Side-chain swaps in a minibinder against a DUF211 domain-containing protein

The target is a DUF211 domain-containing protein, with this sequence: MAAKMEEGMNIRRIVLDVDKAISKPAVTELAEAICRVEGVEAVNITVTEIDIETVGFNVTIEGENISYPDLVQAIEHTGAAVHSIDQLVAGSRIVEEIKRGRT

The starting binder is: SAEELIRILKSLQEKGNRVTMLEAVEGFEALRELASDPSTGVTSQLILEFFEAYEKIANQFREAGDEKKGRMWMFLAKAIKIFLDEFKANQ

Modelled complex:
């Protein structure tokens, strides 16, 4: 029994909208915290907005069996905040968003 | 050290609006961290040069019609100016 309930959804990619104060945490500190989460294999952080006191990022995280609660905990521990999940890809294959529909 | 900031400043001046937004944020983070440590030898003149470099890049984007990047760079320049004023007040 304890064997494990397999349950969970195999998160392979998650895209987050993350904000931080302009001066802290350092972007590299944020990236390192995310990379230490079990299952994370790669992280991309792209600046999307800068306001008077905050910097907003689009954070793309890829890997295998990524734990969303662990991601949130790691990000929040640095002092940054997760605003939303903008994309979630799960399963044994990655299905990409189809951008070209019309001509 | 102040030498690291001087290298960053030269890169900003050479690249102009080819500097990425992530590099802009990292440059500001380095400036605040190193200037806050008195042992680094950072001067108010160096901080002023960072402000001027960021402001120049912001203006380059606005003149090219990229209002979003112009605004983002200008917010960073304003943050540097506020930091400069605080730095001078603590001298």
């Amino acid at each position: 029994m304890a064997a494990k309930m397999e349950e969970g959804m195999n998160i392979r990619r998650i895209v987050l909208d993350v904000d931080k104060a302009i001066s802290k945490p350092a972007v590299t500190e944020l990236a390192e915290a995310i990379c230490r989460v079990e299952g994370v294999e790669a992280v991309n952080i792209t600046v999307t907005e800068i306001d008077i006191e905050t910097v907003g990022f689009n954070v793309t995280i890829e890997g295998e069996n990524i734990s969303y609660p662990d991601l949130v905990q790691a990000i929040e521990h640095t002092g940054a905040a997760v605003h939303s999940i903008d994309q979630l890809v799960a399963g044994s294959r990655i299905v990409e968003e189809i951008k070209r529909g019309r001509t | 050290s102040a030498e690291e900031l001087i290298r960053i400043l030269k890169s900003l001046q050479e690249k102009g609006n080819r500097v990425t937004m992530l590099e802009a944020v990292e440059g500001f983070e380095a400036l605040r961290e190193l200037a806050s440590d008195p042992s680094t030898g950072v001067t108010s003149q160096l901080i002023l040069e960072f402000f001027e470099a960021y402001e120049k890049i912001a203006n380059q984007f606005r003149e090219a019609g990229d209002e979003k990047k112009g605004r983002m760079w200008m917010f960073l320049a304003k943050a540097i100016k506020i930091f400069l004023d605080e730095f001078k007040a603590n001298q």

All structures and binding outcomes here are computed predictions, and none is an experimental measurement.

Does R32→M/F75→A make the binder stick better than the starting design, which serves as the reference?

Result: No, predicted binding stays roughly where it was. In helix 2, the binder's R32 rests against target S23, while M32 finds no lasting partner. In helix 4, F75 lies across target I50, D51 and I52, whereas A75 meets target E76 and A81 because the binder docks differently. Losing the ring may release the original pose, but the paired swaps leave that uncertain. Neither is kept.

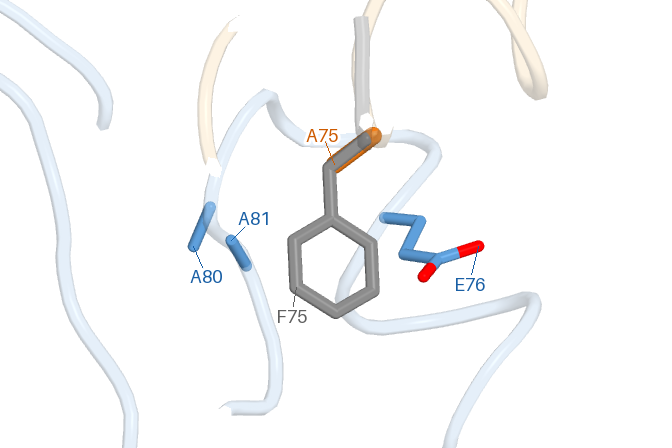
F75→A near target E76, A80 and A81, with the old binder laid onto the new pose, the old side chain gray, the new one orange and target residues blue. Each close-up shows one of several predicted models, with close polar atoms joined by dashes; the text follows the consensus of the predictions, so the two can differ.

Is complex formation favoured or disfavoured by L76→V?

Result: Neither; modelled formation is essentially unaffected. The shorter valine in helix 4 still reaches target I50, so either greasy side chain seems adequate. Elsewhere, binder V25 gains contact with that same isoleucine, while binder K68 loses its hydrogen bond to the backbone of target T48. The reference keeps L76.

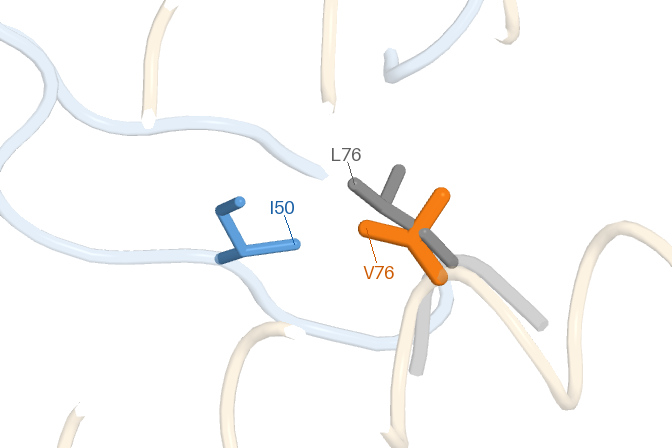
L76→V beside target I50.

Does M72→T/A79→V raise binding?

Result: It doesn't; it lowers predicted binding, and both swaps are dropped. In the reference's helix 4, M72 lies against target E49 and I50, and A79 just grazes target I22. The variant cannot be placed reliably on the target, so there are no new contacts to interpret. Threonine may lack methionine's reach, and two beta-branched residues may strain the helix, but neither swap can be singled out.

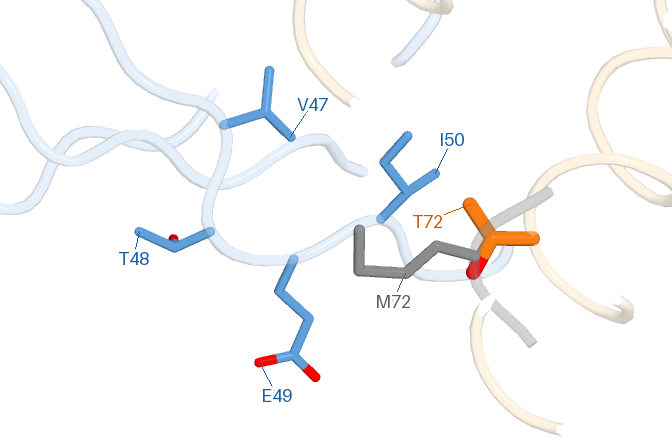
M72→T with target V47, T48, E49 and I50.

Is the F75→N variant a stronger or weaker binder than the reference?

Result: Stronger, by a large predicted margin. Asparagine keeps the contacts that phenylalanine makes with target I50, D51 and I52 and adds a hydrogen bond to the I50 backbone. Binder K78 also settles against target I52. Where this target strand runs into a loop, an available backbone group probably suits a small amide better than a ring that cannot make the same bond. This variant becomes the reference.

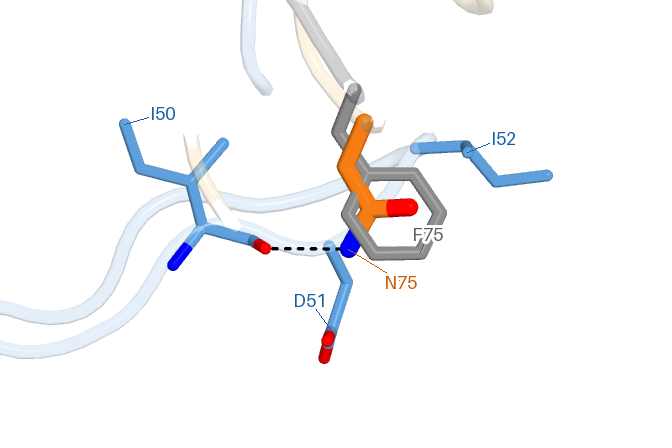
F75→N with target I50, D51 and I52.

What's the likely effect of V25→L?

Result: Likely no real change in computed binding. The binder's V25, in helix 2, touches target V55, and the longer leucine also reaches target V27, I50 and F57. The wider hydrophobic contact brings no clear advantage, perhaps because fitting the extra bulk has a cost of its own. V25 stays.

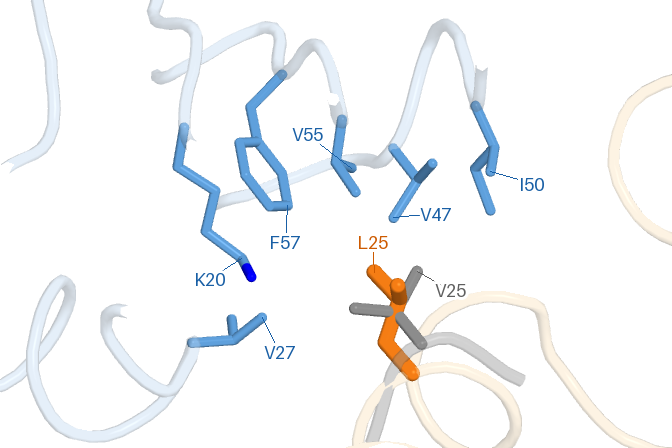
V25→L among target V27, I50, V55 and F57.

True or false: the F28→V variant would outperform the reference in binding the target.

Result: True, it is predicted to outperform it. Both side chains reach from helix 2 to I22 in a target loop, and with valine present, binder E29 also touches target S23. A compact hydrophobic group may let the helix sit more snugly against this loop than an aromatic ring does. V28 joins N75 in the reference.

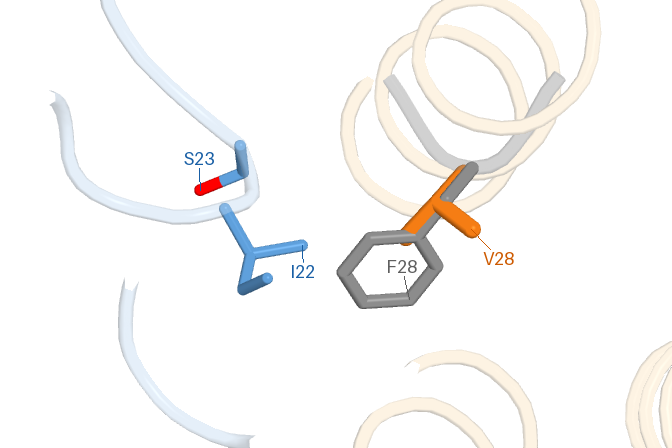
F28→V beside target I22 and S23.

With V28 in place, does V25→L make the binder stick better?

Result: No, it makes predicted binding worse. Leucine keeps the contact with target V55 and adds V27 and F57, but this time misses I50. The swap is neutral alongside binder F28 and harmful alongside V28, which suggests that the room at position 25 depends on its neighbour a helical turn away. The reference is unchanged.

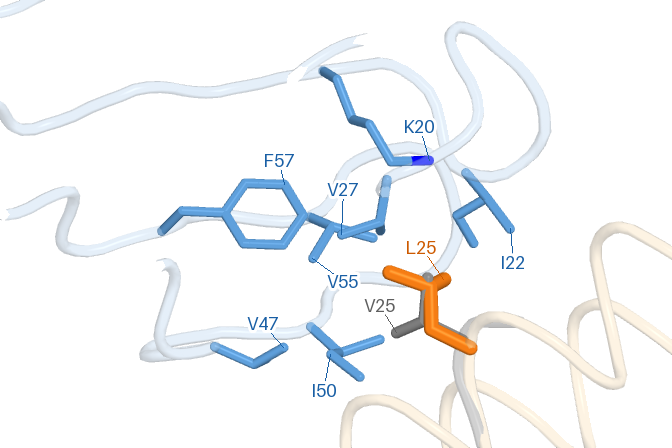
V25→L with target I22, V27, I50, V55 and F57.

Is complex formation favoured or disfavoured by V25→L/K68→R?

Result: Disfavoured, according to the prediction. In helix 4, arginine preserves lysine's hydrogen bond to the backbone of target T48. Binder L25 again touches target V27, V55 and F57, while binder V28 loses its hold on target I22. Since leucine alone also sets this reference back, it is the likelier cause, and arginine does not rescue it. Neither swap is carried forward.

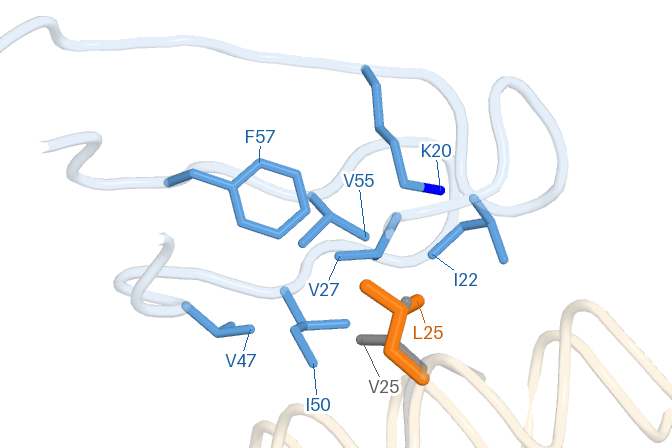
V25→L in the paired variant, with target I22, V27, V55 and F57.

Does I82→F raise binding?

Result: It doesn't; modelled binding is flat. The binder's I82, in helix 4, only brushes target I52, and phenylalanine makes no persistent contact. A hydrogen bond appears between binder R32 and target S23 without shifting the outcome. Position 82 seems too peripheral for a larger hydrophobic group to help, and isoleucine stays.

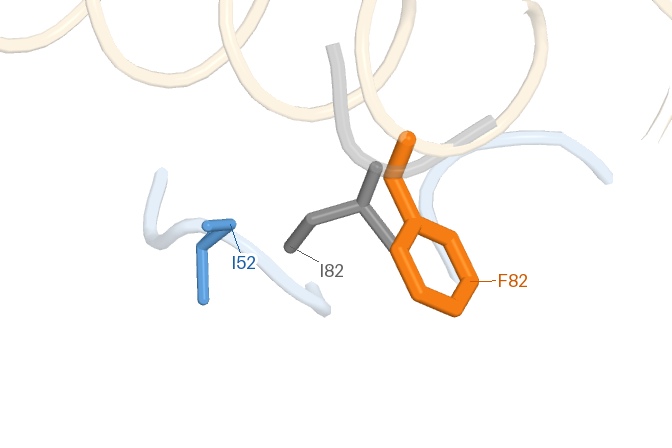
I82→F near target I52.

Is the E29→L variant a stronger or weaker binder than the reference?

Result: Weaker, and the predicted loss is large. From helix 2, E29 forms a salt bridge with target K20 and a hydrogen bond to the backbone of target V27. Leucine retains the contacts with target S23 and A26 but can make neither polar interaction, and binder R32 also slips off S23. The site appears to need the carboxylate's charge and hydrogen bonding, so filling the space is not enough. E29 is retained.

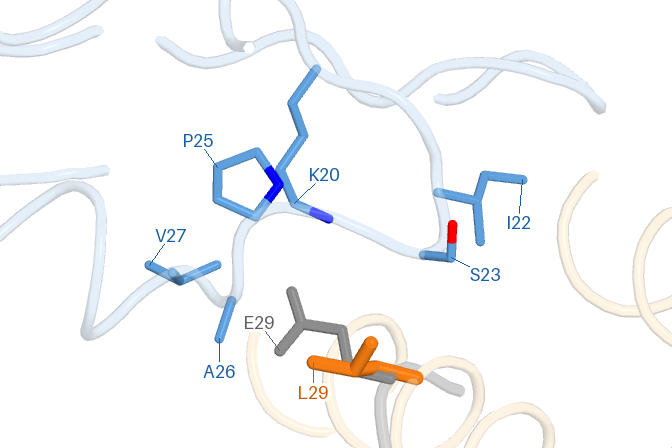
E29→L with target K20, S23, A26 and V27.

What's the likely effect of R32→M on its own?

Result: Likely a gain in computed binding. Arginine touches only target S23, while methionine reaches both S23 and I22. Its flexible, uncharged chain plausibly suits the hydrophobic I22, next to binder V28. The earlier tie involving this swap comes with F75→A and a different pose, which may mask the benefit. M32 enters the reference.

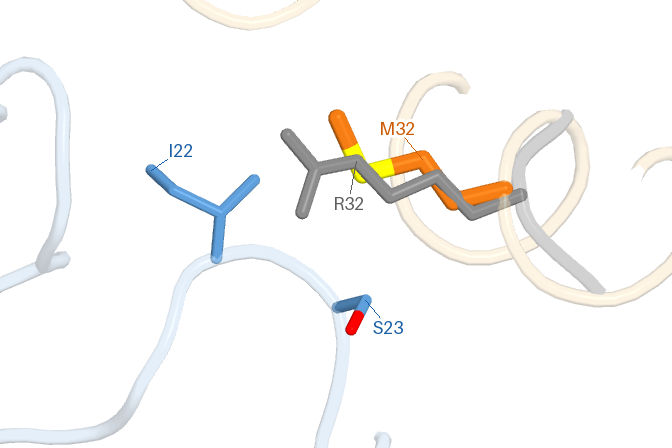
R32→M beside target I22 and S23.

True or false: the N75→V/L76→W variant would outperform the reference.

Result: False, it is predicted to underperform by a wide margin. In the reference, N75 hydrogen-bonds to the backbone of target I50 and L76 leans on the same residue. The variant docks differently: binder V75 meets target E76, G79 and A81, while binder W76 touches target A21 and hydrogen-bonds to the backbone of target G79. The missing amide, the bulky indole or both could displace helix 4. The pair is discarded.

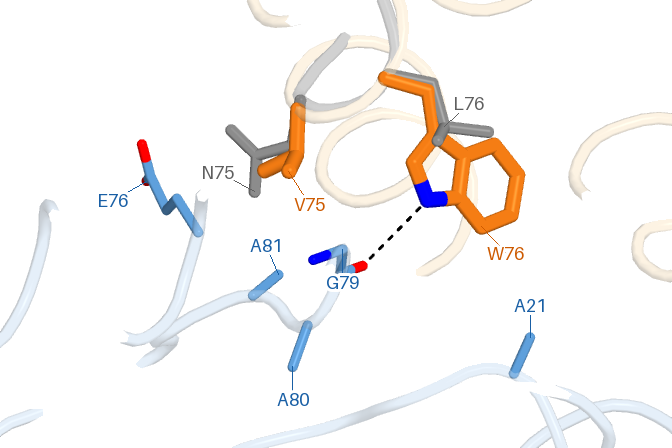
N75→V/L76→W with target A21, E76, G79 and A81, the old binder laid onto the new pose.

Does E26→M/W73→V make the binder stick better to the target?

Result: Yes, it improves predicted binding. In helix 2, E26 only skims target T28, whereas M26 rests on target V27. Position 73, in helix 4, has no sustained target contact with either side chain. Other hydrophobic contacts appear too: binder L22 with target V47, binder V25 with target I50, and binder L76 with target I22. Methionine may extend the nonpolar face, and removing tryptophan may let the helices settle differently, but their contributions cannot be separated. Both swaps pass into the reference.

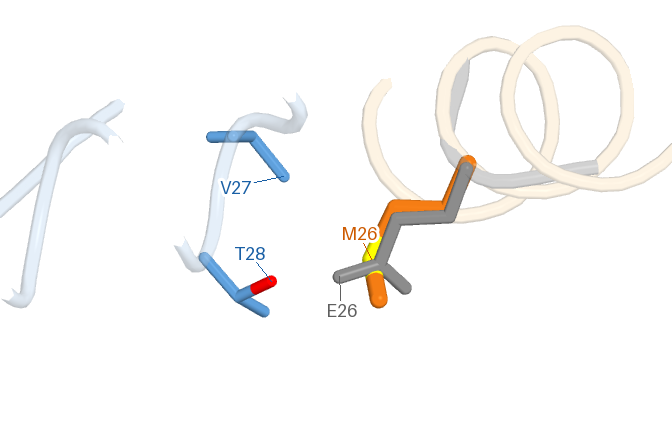
E26→M beside target V27 and T28.

Is complex formation favoured or disfavoured by I82→R?

Result: Neither; predicted formation is about the same. Where isoleucine hardly reaches target I52, arginine lies against it and forms a salt bridge with target E53. However, binder N75 loses its own contact with I52. That trade, or the modest worth of a salt bridge at a watery rim, may explain the tie. The reference keeps I82.

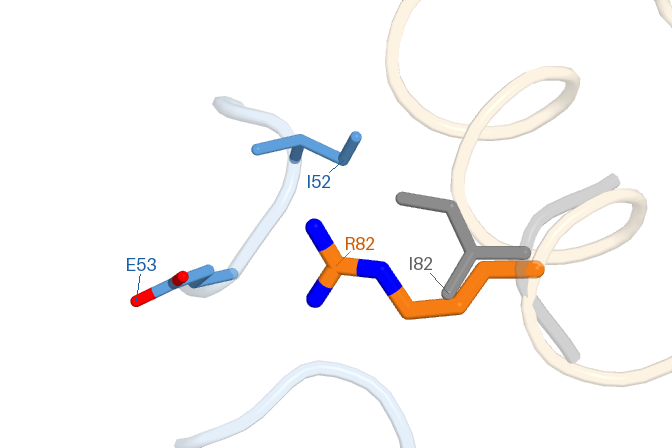
I82→R with target I52 and E53.

Does E33→K raise binding?

Result: It doesn't; computed binding is flat. Neither glutamate nor lysine at this helix 2 position engages the target consistently, which probably explains why even a charge reversal matters so little. The swap is not kept.

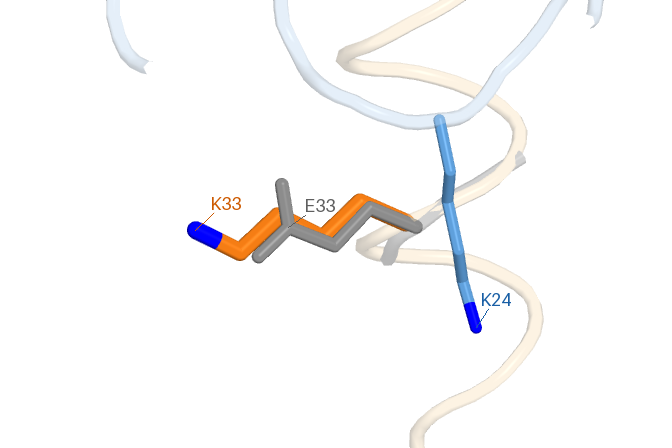
E33→K near target K24.

Is the Q45→E variant a stronger or weaker binder than the reference?

Result: Neither, it is predicted to be about on par. Binder position 45 lies in helix 3, away from the interface, so the added negative charge has no apparent partner on the target. Q45 stays.

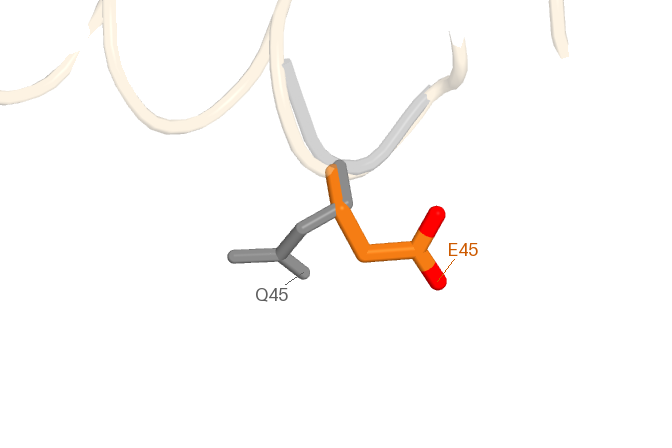
Q45→E, with no target residue close enough to be drawn.

The best design overall carries E26→M/F28→V/R32→M/W73→V/F75→N. It is predicted to bind far better than the start, with a confidently modelled interface, and its sequence is: SAEELIRILKSLQEKGNRVTMLEAVMGVEALMELASDPSTGVTSQLILEFFEAYEKIANQFREAGDEKKGRMVMNLAKAIKIFLDEFKANQ

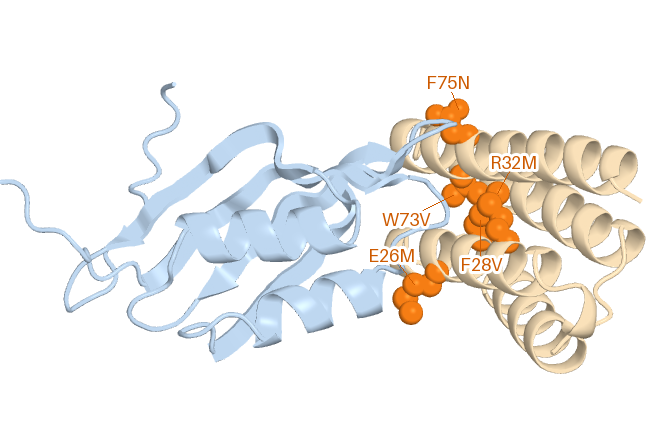
The whole final complex, with the target pale blue, the binder pale orange and the side chains that differ from the start as orange spheres.

What does this target want from a binder?

The predictions favour a largely hydrophobic face on helices 2 and 4, held by well-placed polar groups. Glutamate at binder position 29 pairs with target K20 and the V27 backbone, and asparagine at position 75 bonds to the backbone of target I50. Around them, the models favour aliphatic side chains and methionine. Binder M21, L22, V25 and M26 cover target V27, V47, I50 and V55, while a compact V28 and a flexible M32 meet the target loop at I22 and S23. From helix 4, M72, L76 and K78 line the target stretch from E49 to I52, with L76 also reaching I22.

The predictions argue against replacing E29 with leucine, restoring phenylalanine at 28 or 75, or enlarging V25 to leucine once V28 is present. They also disfavour M72→T/A79→V and N75→V/L76→W as pairs. The swaps tried at binder positions 33, 45 and 82 offer no expected gain, even when one adds a salt bridge.